Interviewer: The target is pyridoxamine 5'-phosphate oxidase from the Terrabacteria group: MNDPRLQTDRNVWLATVRPNGKPHLIPIWFVWHTEKFYICTEGKSVKIKNLKANPLVSISLEDGNKPVIAEGTATLIERPYPDDVAALFQQKYNWNINNVDTEGSYTVLIEIAPQKWLNWQS

The starting binder is a nanobody of 121 residues: QVQLVESGGGLVQAGGSLRLSCAASGRTFSIYRTGWFRQAPGKEREFVAVVSSEDGSTDYAHSVKGRFTISRDNAKNTVYLQMNSLKPEDTAVYYCAVREGDTNPLSYDYWGQGTQVTVSS

Co-folded model of the target and the binder:
């Protein structure tokens, strides 16, 4: 997948499943790197509780008229995060994800490997 | 948006207690996190405590752990900061702030006007 919006869009919509089967859908910052999505988030968040129980996700860019949608599997990574991923968060968001002295506990990096792309081009 | 009004500040002797309130109005259903921050004269604003609207989880700055407790009353759309064992170093203007959603982890979207807390020795 080589859509330029994977580099330029600020948010994805991330879908996870709660342990009771209810869907969870939230917008979140991401970087696209080496054919994977990366999301840095709080270790005590609902999305992390969901992913620990069920690693299957759906993830979408923002524009529903020209959709970029993947189904895939999440892997959870703890600090220290890979230097190349951290550099991309710094470049895109001015955010040092390896800085441990900030508010909140951004202690998990979600790596999402796409397994299926939903494509609506003719 | 969200409007925030802090109250409960004042003058207190070292070792005393205060309870701050942050009353939220407007689009309160969109609040993801509510935090307390403080700014002493001539210093940078610093994080104090935060509570998640999602599951009630909390976090604290190291300097206040064990002395301060953040809590939420959903029925009143109000977040509290119970401050015990106060020290002169806790003297500051205290601000509450809210963050909508999980999209911008670096900043809070709405801020109150602040309430002064002064701890005398």

Where do the two meet?

Designer: Numbering sequentially along each chain, without an antibody scheme, the binder's CDR3 lies on a hydrophobic patch formed by the target's P27, I28, W29, W95 and Y106. The target's E42 and E103 form salt bridges with binder R33 and R99 respectively, and CDR2 reaches target H24 and V46. All structures and effects here come from prediction, and none is measured.

Interviewer: Call the best design so far the template. What do R33Y in CDR1 and N104T in CDR3 do to it?

Designer: Computed binding goes down. In the template, binder R33 pairs with target E42, and binder N104 rests against target W29. The mutant has no reliable placement, so its contacts are unknown. Tyrosine cannot replace a positive charge, but either mutation could be responsible.

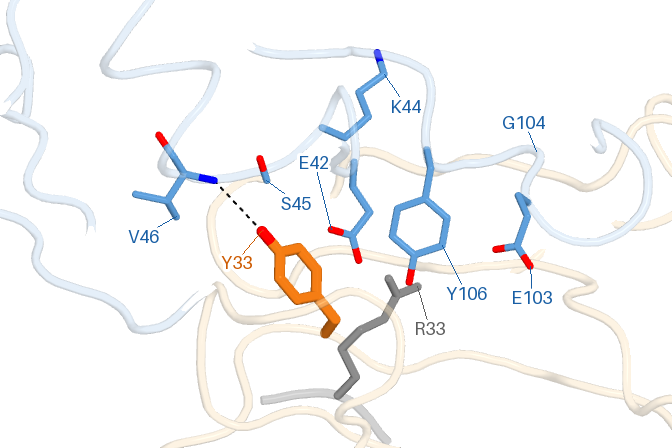
R33Y near target E42, E103 and Y106, with the old side chain in gray, the new one in orange and target residues in blue. Dashes in these pictures mark polar contacts in a single prediction; only those that persist from model to model count as bonds in the text.

Interviewer: What about Y32S in CDR1 with T103S and L106S in CDR3?

Designer: That design scores below the template. Binder Y32 only grazes the target, but T103 lies against target N11 and P27, and L106 against W29 and W95. The serines cannot be placed with confidence; they may offer too little nonpolar surface.

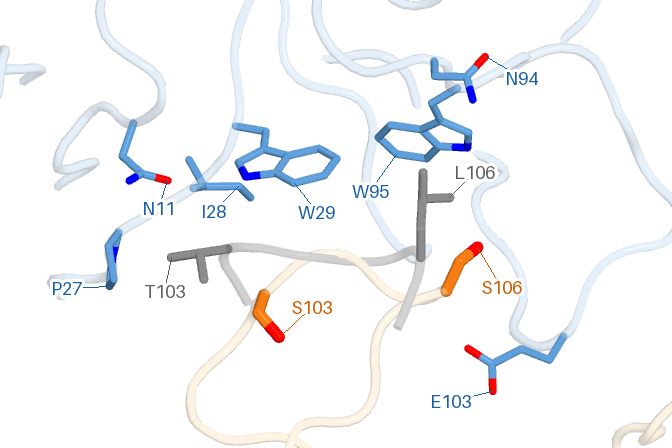
T103S and L106S, laid onto the template's pose, near target N11, P27, W29 and W95.

Interviewer: And P105L alone, in CDR3?

Designer: It lowers computed binding. The binder's proline nestles against three aromatic target residues, W29, W95 and Y106. The prediction leaves leucine's position uncertain, but a longer, branched side chain may not fit among those rings.

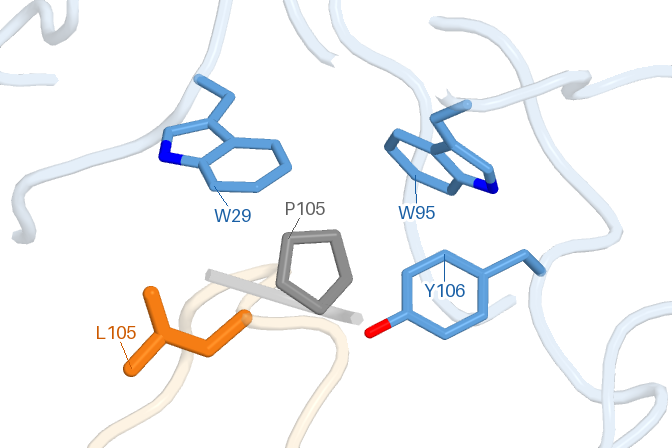
P105L beside target W29, W95 and Y106.

Interviewer: One residue earlier, how does N104P fare?

Designer: This also scores below the template. Binder N104 leans on target W29, and no dependable arrangement emerges with proline. Proline restricts the backbone and lacks an amide hydrogen, so it may distort this part of the loop.

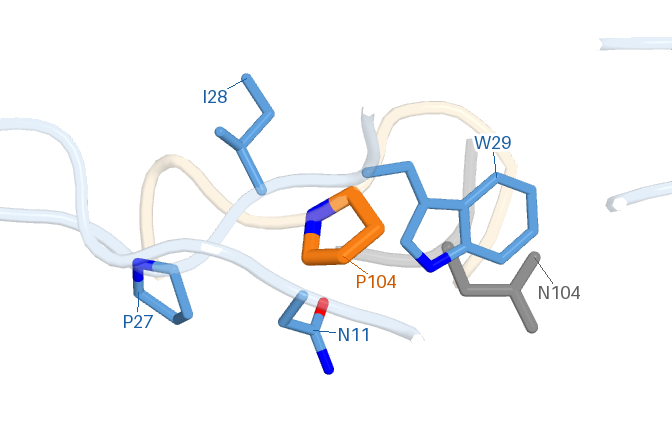
N104P with target N11, P27, I28 and W29.

Interviewer: What happens with E54D in CDR2?

Designer: Computed binding falls. Binder E54 hydrogen-bonds to target H24 and touches V46. Aspartate keeps the charge but is one methylene shorter, so reach may matter, though the mutant complex is too uncertain to confirm that.

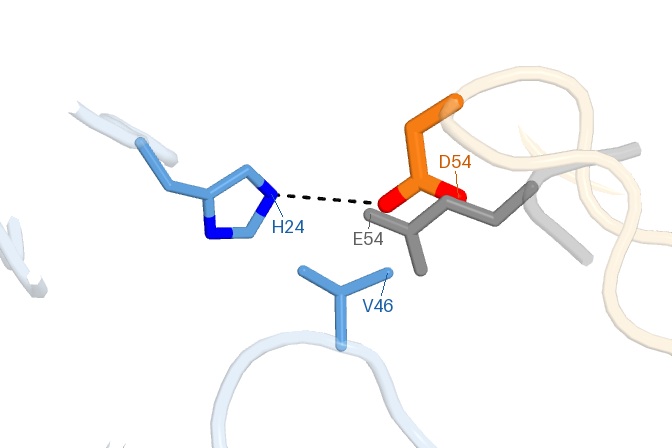
E54D next to target H24 and V46.

Interviewer: Staying in CDR2, what about D55L with D59Y?

Designer: Computed binding goes up sharply, and this becomes the template. Both aspartates hardly reach the target. Now binder L55 lies against target S45 and V46, while binder Y59 hydrogen-bonds to target E42 and presses on E42, K44 and S105. Binder R33 adds a salt bridge to target E103 and a hydrogen bond to S105, although binder T103 loosens from N11 and P27. Better packing and less negative charge near an acidic surface probably both help, but the two mutations' shares cannot be separated.

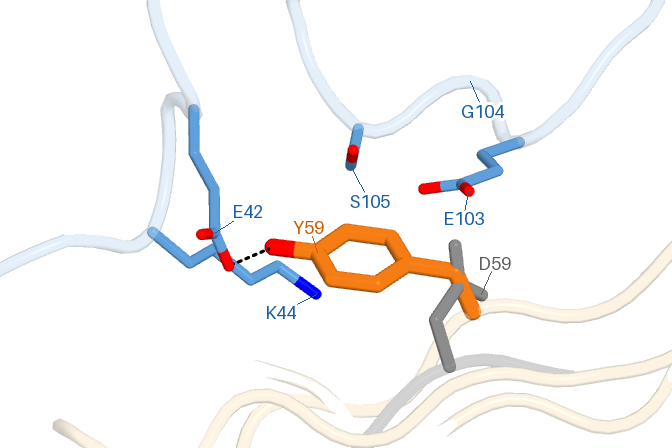
D59Y among target E42, K44, E103 and S105.

Interviewer: From there, what do Y59N and L106I give?

Designer: The design scores below the new template. Binder N59 hydrogen-bonds to the backbone of target E103 and G104, but gives up tyrosine's packing and its bond to E42. Binder S52 loses its bond to E42 too. Binder I106 still touches both target tryptophans, so position 59 is the likelier cause.

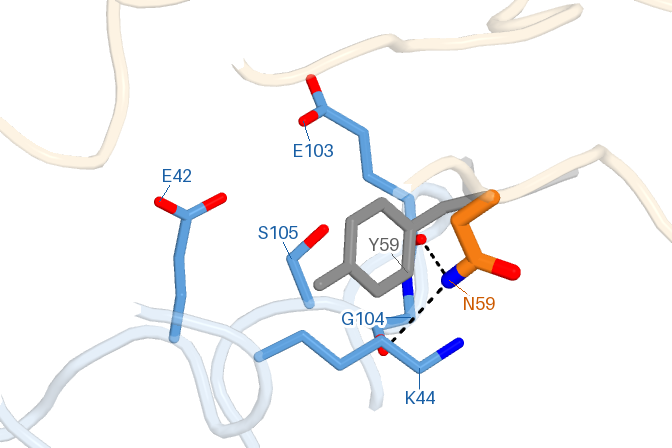
Y59N with target E42, K44, E103 and G104.

Interviewer: What does D102P do in CDR3?

Designer: Computed binding stays about level, and the template is unchanged. The binder trades a salt bridge with target K47 for proline's contact with target P27. Binder E54 takes over the pairing with K47, which may offset the loss.

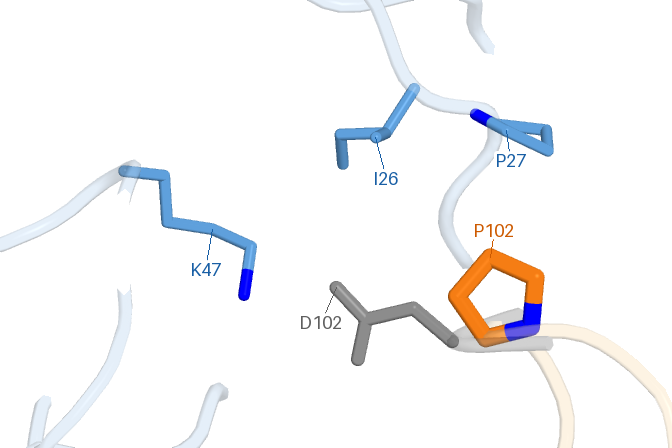
D102P near target I26, P27 and K47.

Interviewer: And L55N together with T103F?

Designer: That scores far below the template. Binder N55 swaps leucine's packing for a hydrogen bond to the backbone of target K44. Binder F103 settles on target P27 and I28, which threonine only brushes, but binder S52 and Y59 both lose their hydrogen bonds to target E42. The new contacts apparently do not cover those losses.

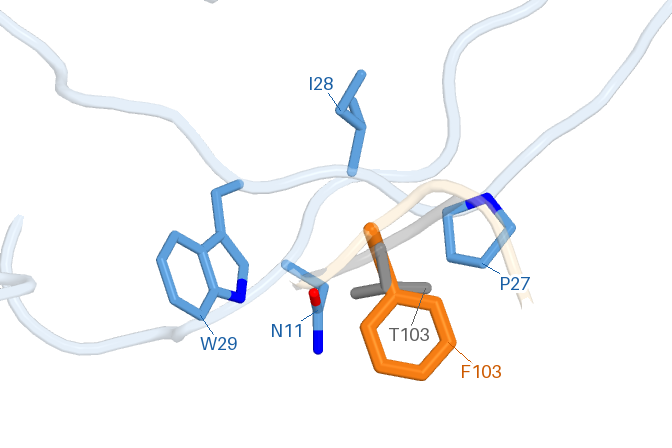
T103F beside target N11, P27, I28 and W29.

Interviewer: How about L55W with N104M?

Designer: Computed binding drops steeply. Binder W55 keeps leucine's contacts and adds target K49, and binder M104 still meets target W29. However, binder L106 comes off target W29 and W95, and S52 loses its bond to E42. The larger side chains may shift how the binder sits.

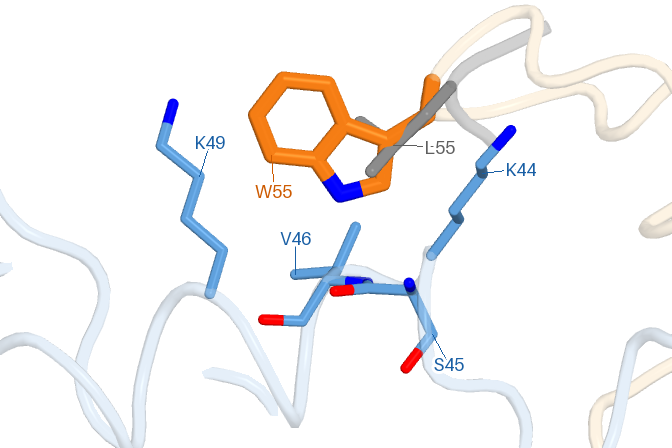
L55W alongside target K44, S45, V46 and K49.

Interviewer: What comes of S57E in CDR2 and Y108R in CDR3?

Designer: The pair scores far below the template. Binder S57 hydrogen-bonds to the backbone of target K44, and binder Y108 bonds to and lies against target E103. The new charges look complementary to those partners, yet no convincing complex is predicted. Fit may matter more here than charge pairing.

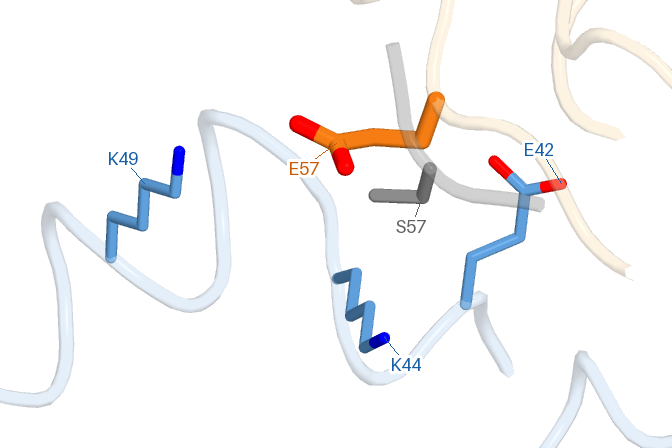
S57E near target E42, K44 and K49.

Interviewer: And E54I with N104G?

Designer: Computed binding goes down a long way. In this template, binder E54 hydrogen-bonds to the backbone of target V46, and N104 touches target W29. The mutant's contacts are unresolved, but isoleucine's side chain cannot hydrogen-bond, and glycine has none to pack. Either could account for the drop.

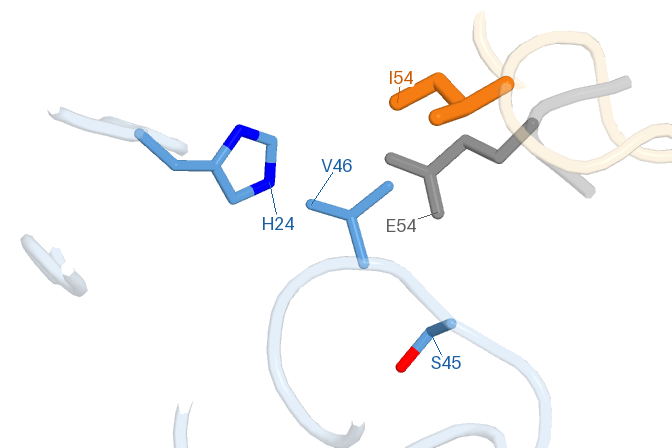
E54I with target H24, S45 and V46.

Interviewer: What does R33W do by itself?

Designer: It scores far below the template. Binder R33 bridges target E42 and E103 and hydrogen-bonds to S105, whereas tryptophan merely rests on E42. Binder S52 and Y59 also lose their bonds to E42, although R99 gains a salt bridge there. This single mutation suggests that arginine organizes the polar network around the two glutamates.

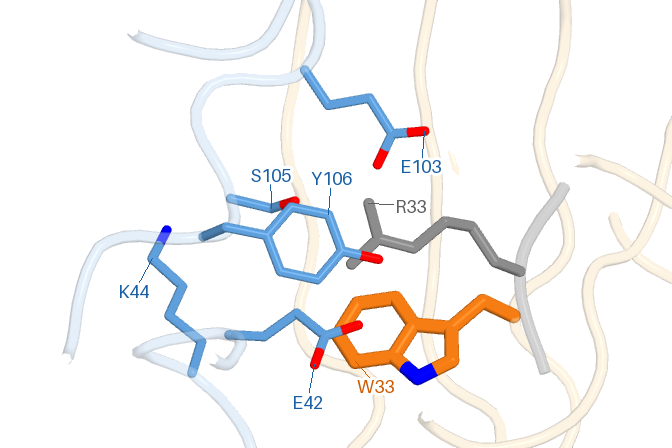
R33W among target E42, E103, S105 and Y106.

Interviewer: What about two leucines, Y59L and T103L?

Designer: Computed binding falls heavily. Binder L103 makes fuller contact than threonine with target N11, P27, I28 and W29. But binder L59 touches only target E103, giving up tyrosine's contacts with E42, K44 and S105, and the bond from S52 to E42 goes again. As with asparagine, the missing ring and hydroxyl are a plausible cause.

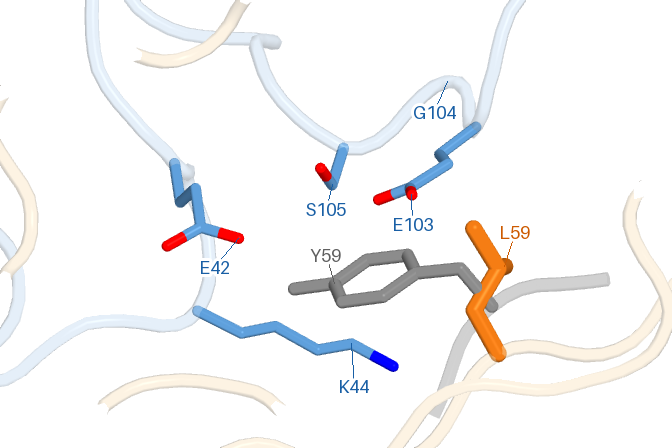
Y59L near target E42, K44, E103 and S105.

Interviewer: How do Y32N, D102P and L106F fare together?

Designer: They score above the template, and all three are carried forward. Binder N32 has no lasting contact, where tyrosine hydrogen-bonds to target E42. Binder P102 again exchanges the K47 salt bridge for target P27, which binder T103 now also contacts. Binder F106 meets target W29 and W95 as leucine does, and an aromatic ring may suit them better. Since D102P alone is neutral, the gain presumably involves the other mutations or the combination.

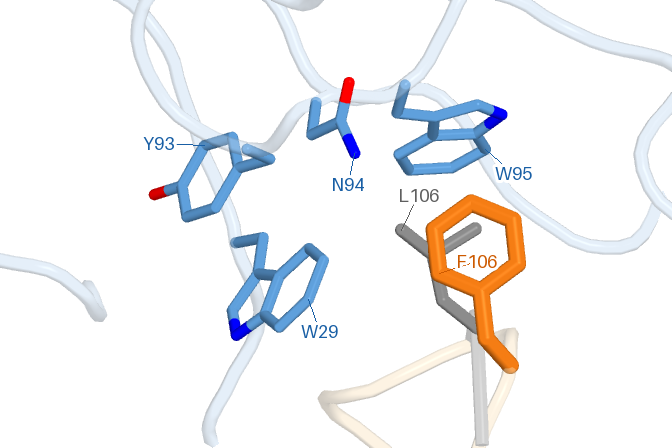
L106F beside target W29, Y93, N94 and W95.

Interviewer: On that template, what does P105A do?

Designer: Computed binding goes up, making this the template. Proline touches target W29, W95 and Y106; alanine keeps W29 and forms a backbone hydrogen bond to Y106. Binder P102 moves from target P27 onto I28 and W29, and binder E54 gains a salt bridge with target K47. Given leucine's earlier result, a small residue that frees the backbone may let the loop settle better.

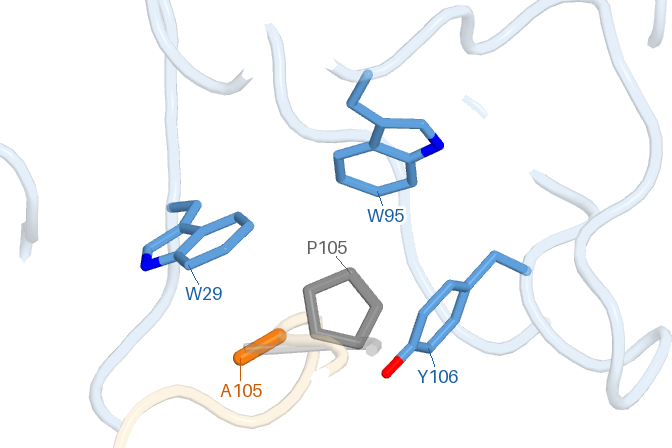
P105A with target W29, W95 and Y106.

Interviewer: And V50E in CDR2?

Designer: That design scores far below the template. Binder V50 sits against target E103. Glutamate cannot be reliably positioned, but it would probably bring a negative charge up to another, where repulsion is expected.

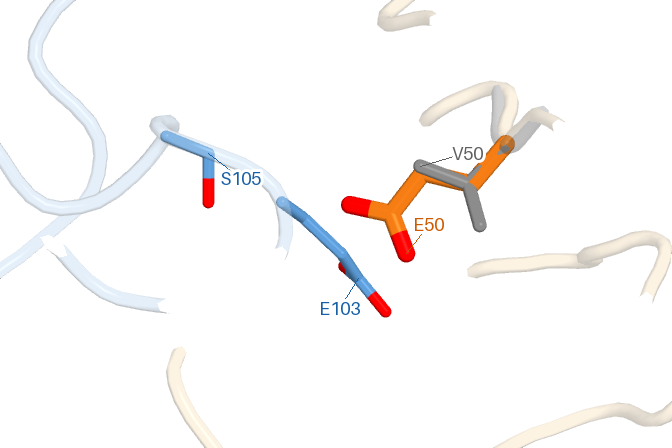
V50E, laid onto the template's pose, near target E103 and S105.

Interviewer: Which design is best overall?

Designer: The one carrying Y32N, D55L, D59Y, D102P, P105A and L106F. Its computed binding is far above the starting design's, and its interface is predicted with confidence.

Its sequence is: QVQLVESGGGLVQAGGSLRLSCAASGRTFSINRTGWFRQAPGKEREFVAVVSSELGSTYYAHSVKGRFTISRDNAKNTVYLQMNSLKPEDTAVYYCAVREGPTNAFSYDYWGQGTQVTVSS

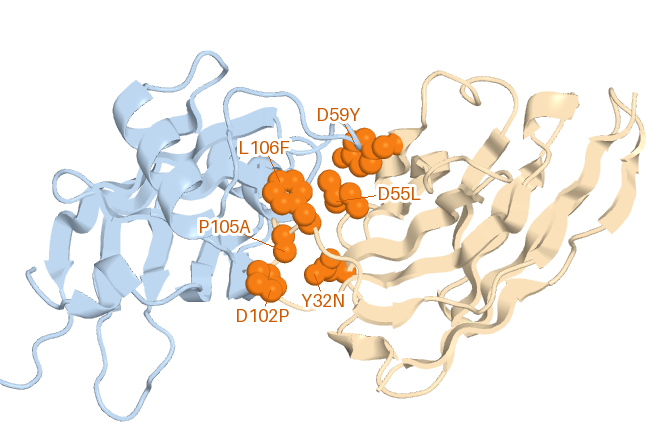
The whole final complex, with the target in pale blue, the binder in pale orange and side chains that differ from the start as orange spheres.

Interviewer: So what does this target want from a binder?

Designer: The predictions favor positive charges and hydrogen-bond donors around the target's two glutamates. Binder R33 bridges both, S52 and Y59 bond to E42, and R99 and Y108 engage E103, with uncharged F47 and V50 packed alongside. Along target K44 to K47, they favor a full-length glutamate at binder position 54, leucine at 55 and serine at 57.

On the hydrophobic patch, they favor compact residues at binder positions 102 to 105, followed by phenylalanine at 106. In the best design, binder N104 sits among target I28, W29, T41, W95 and Y106, hydrogen-bonding to the backbone of W29 and C40.

Single mutations argue against tryptophan at binder position 33, an acid at 50, a shorter acid at 54, proline at 104 and leucine at 105. Replacing L55 or Y59 also looks unfavorable, though that evidence comes from combined mutations. Extra packing that comes with a loss of hydrogen bonds to target E42 is predicted to be a poor trade.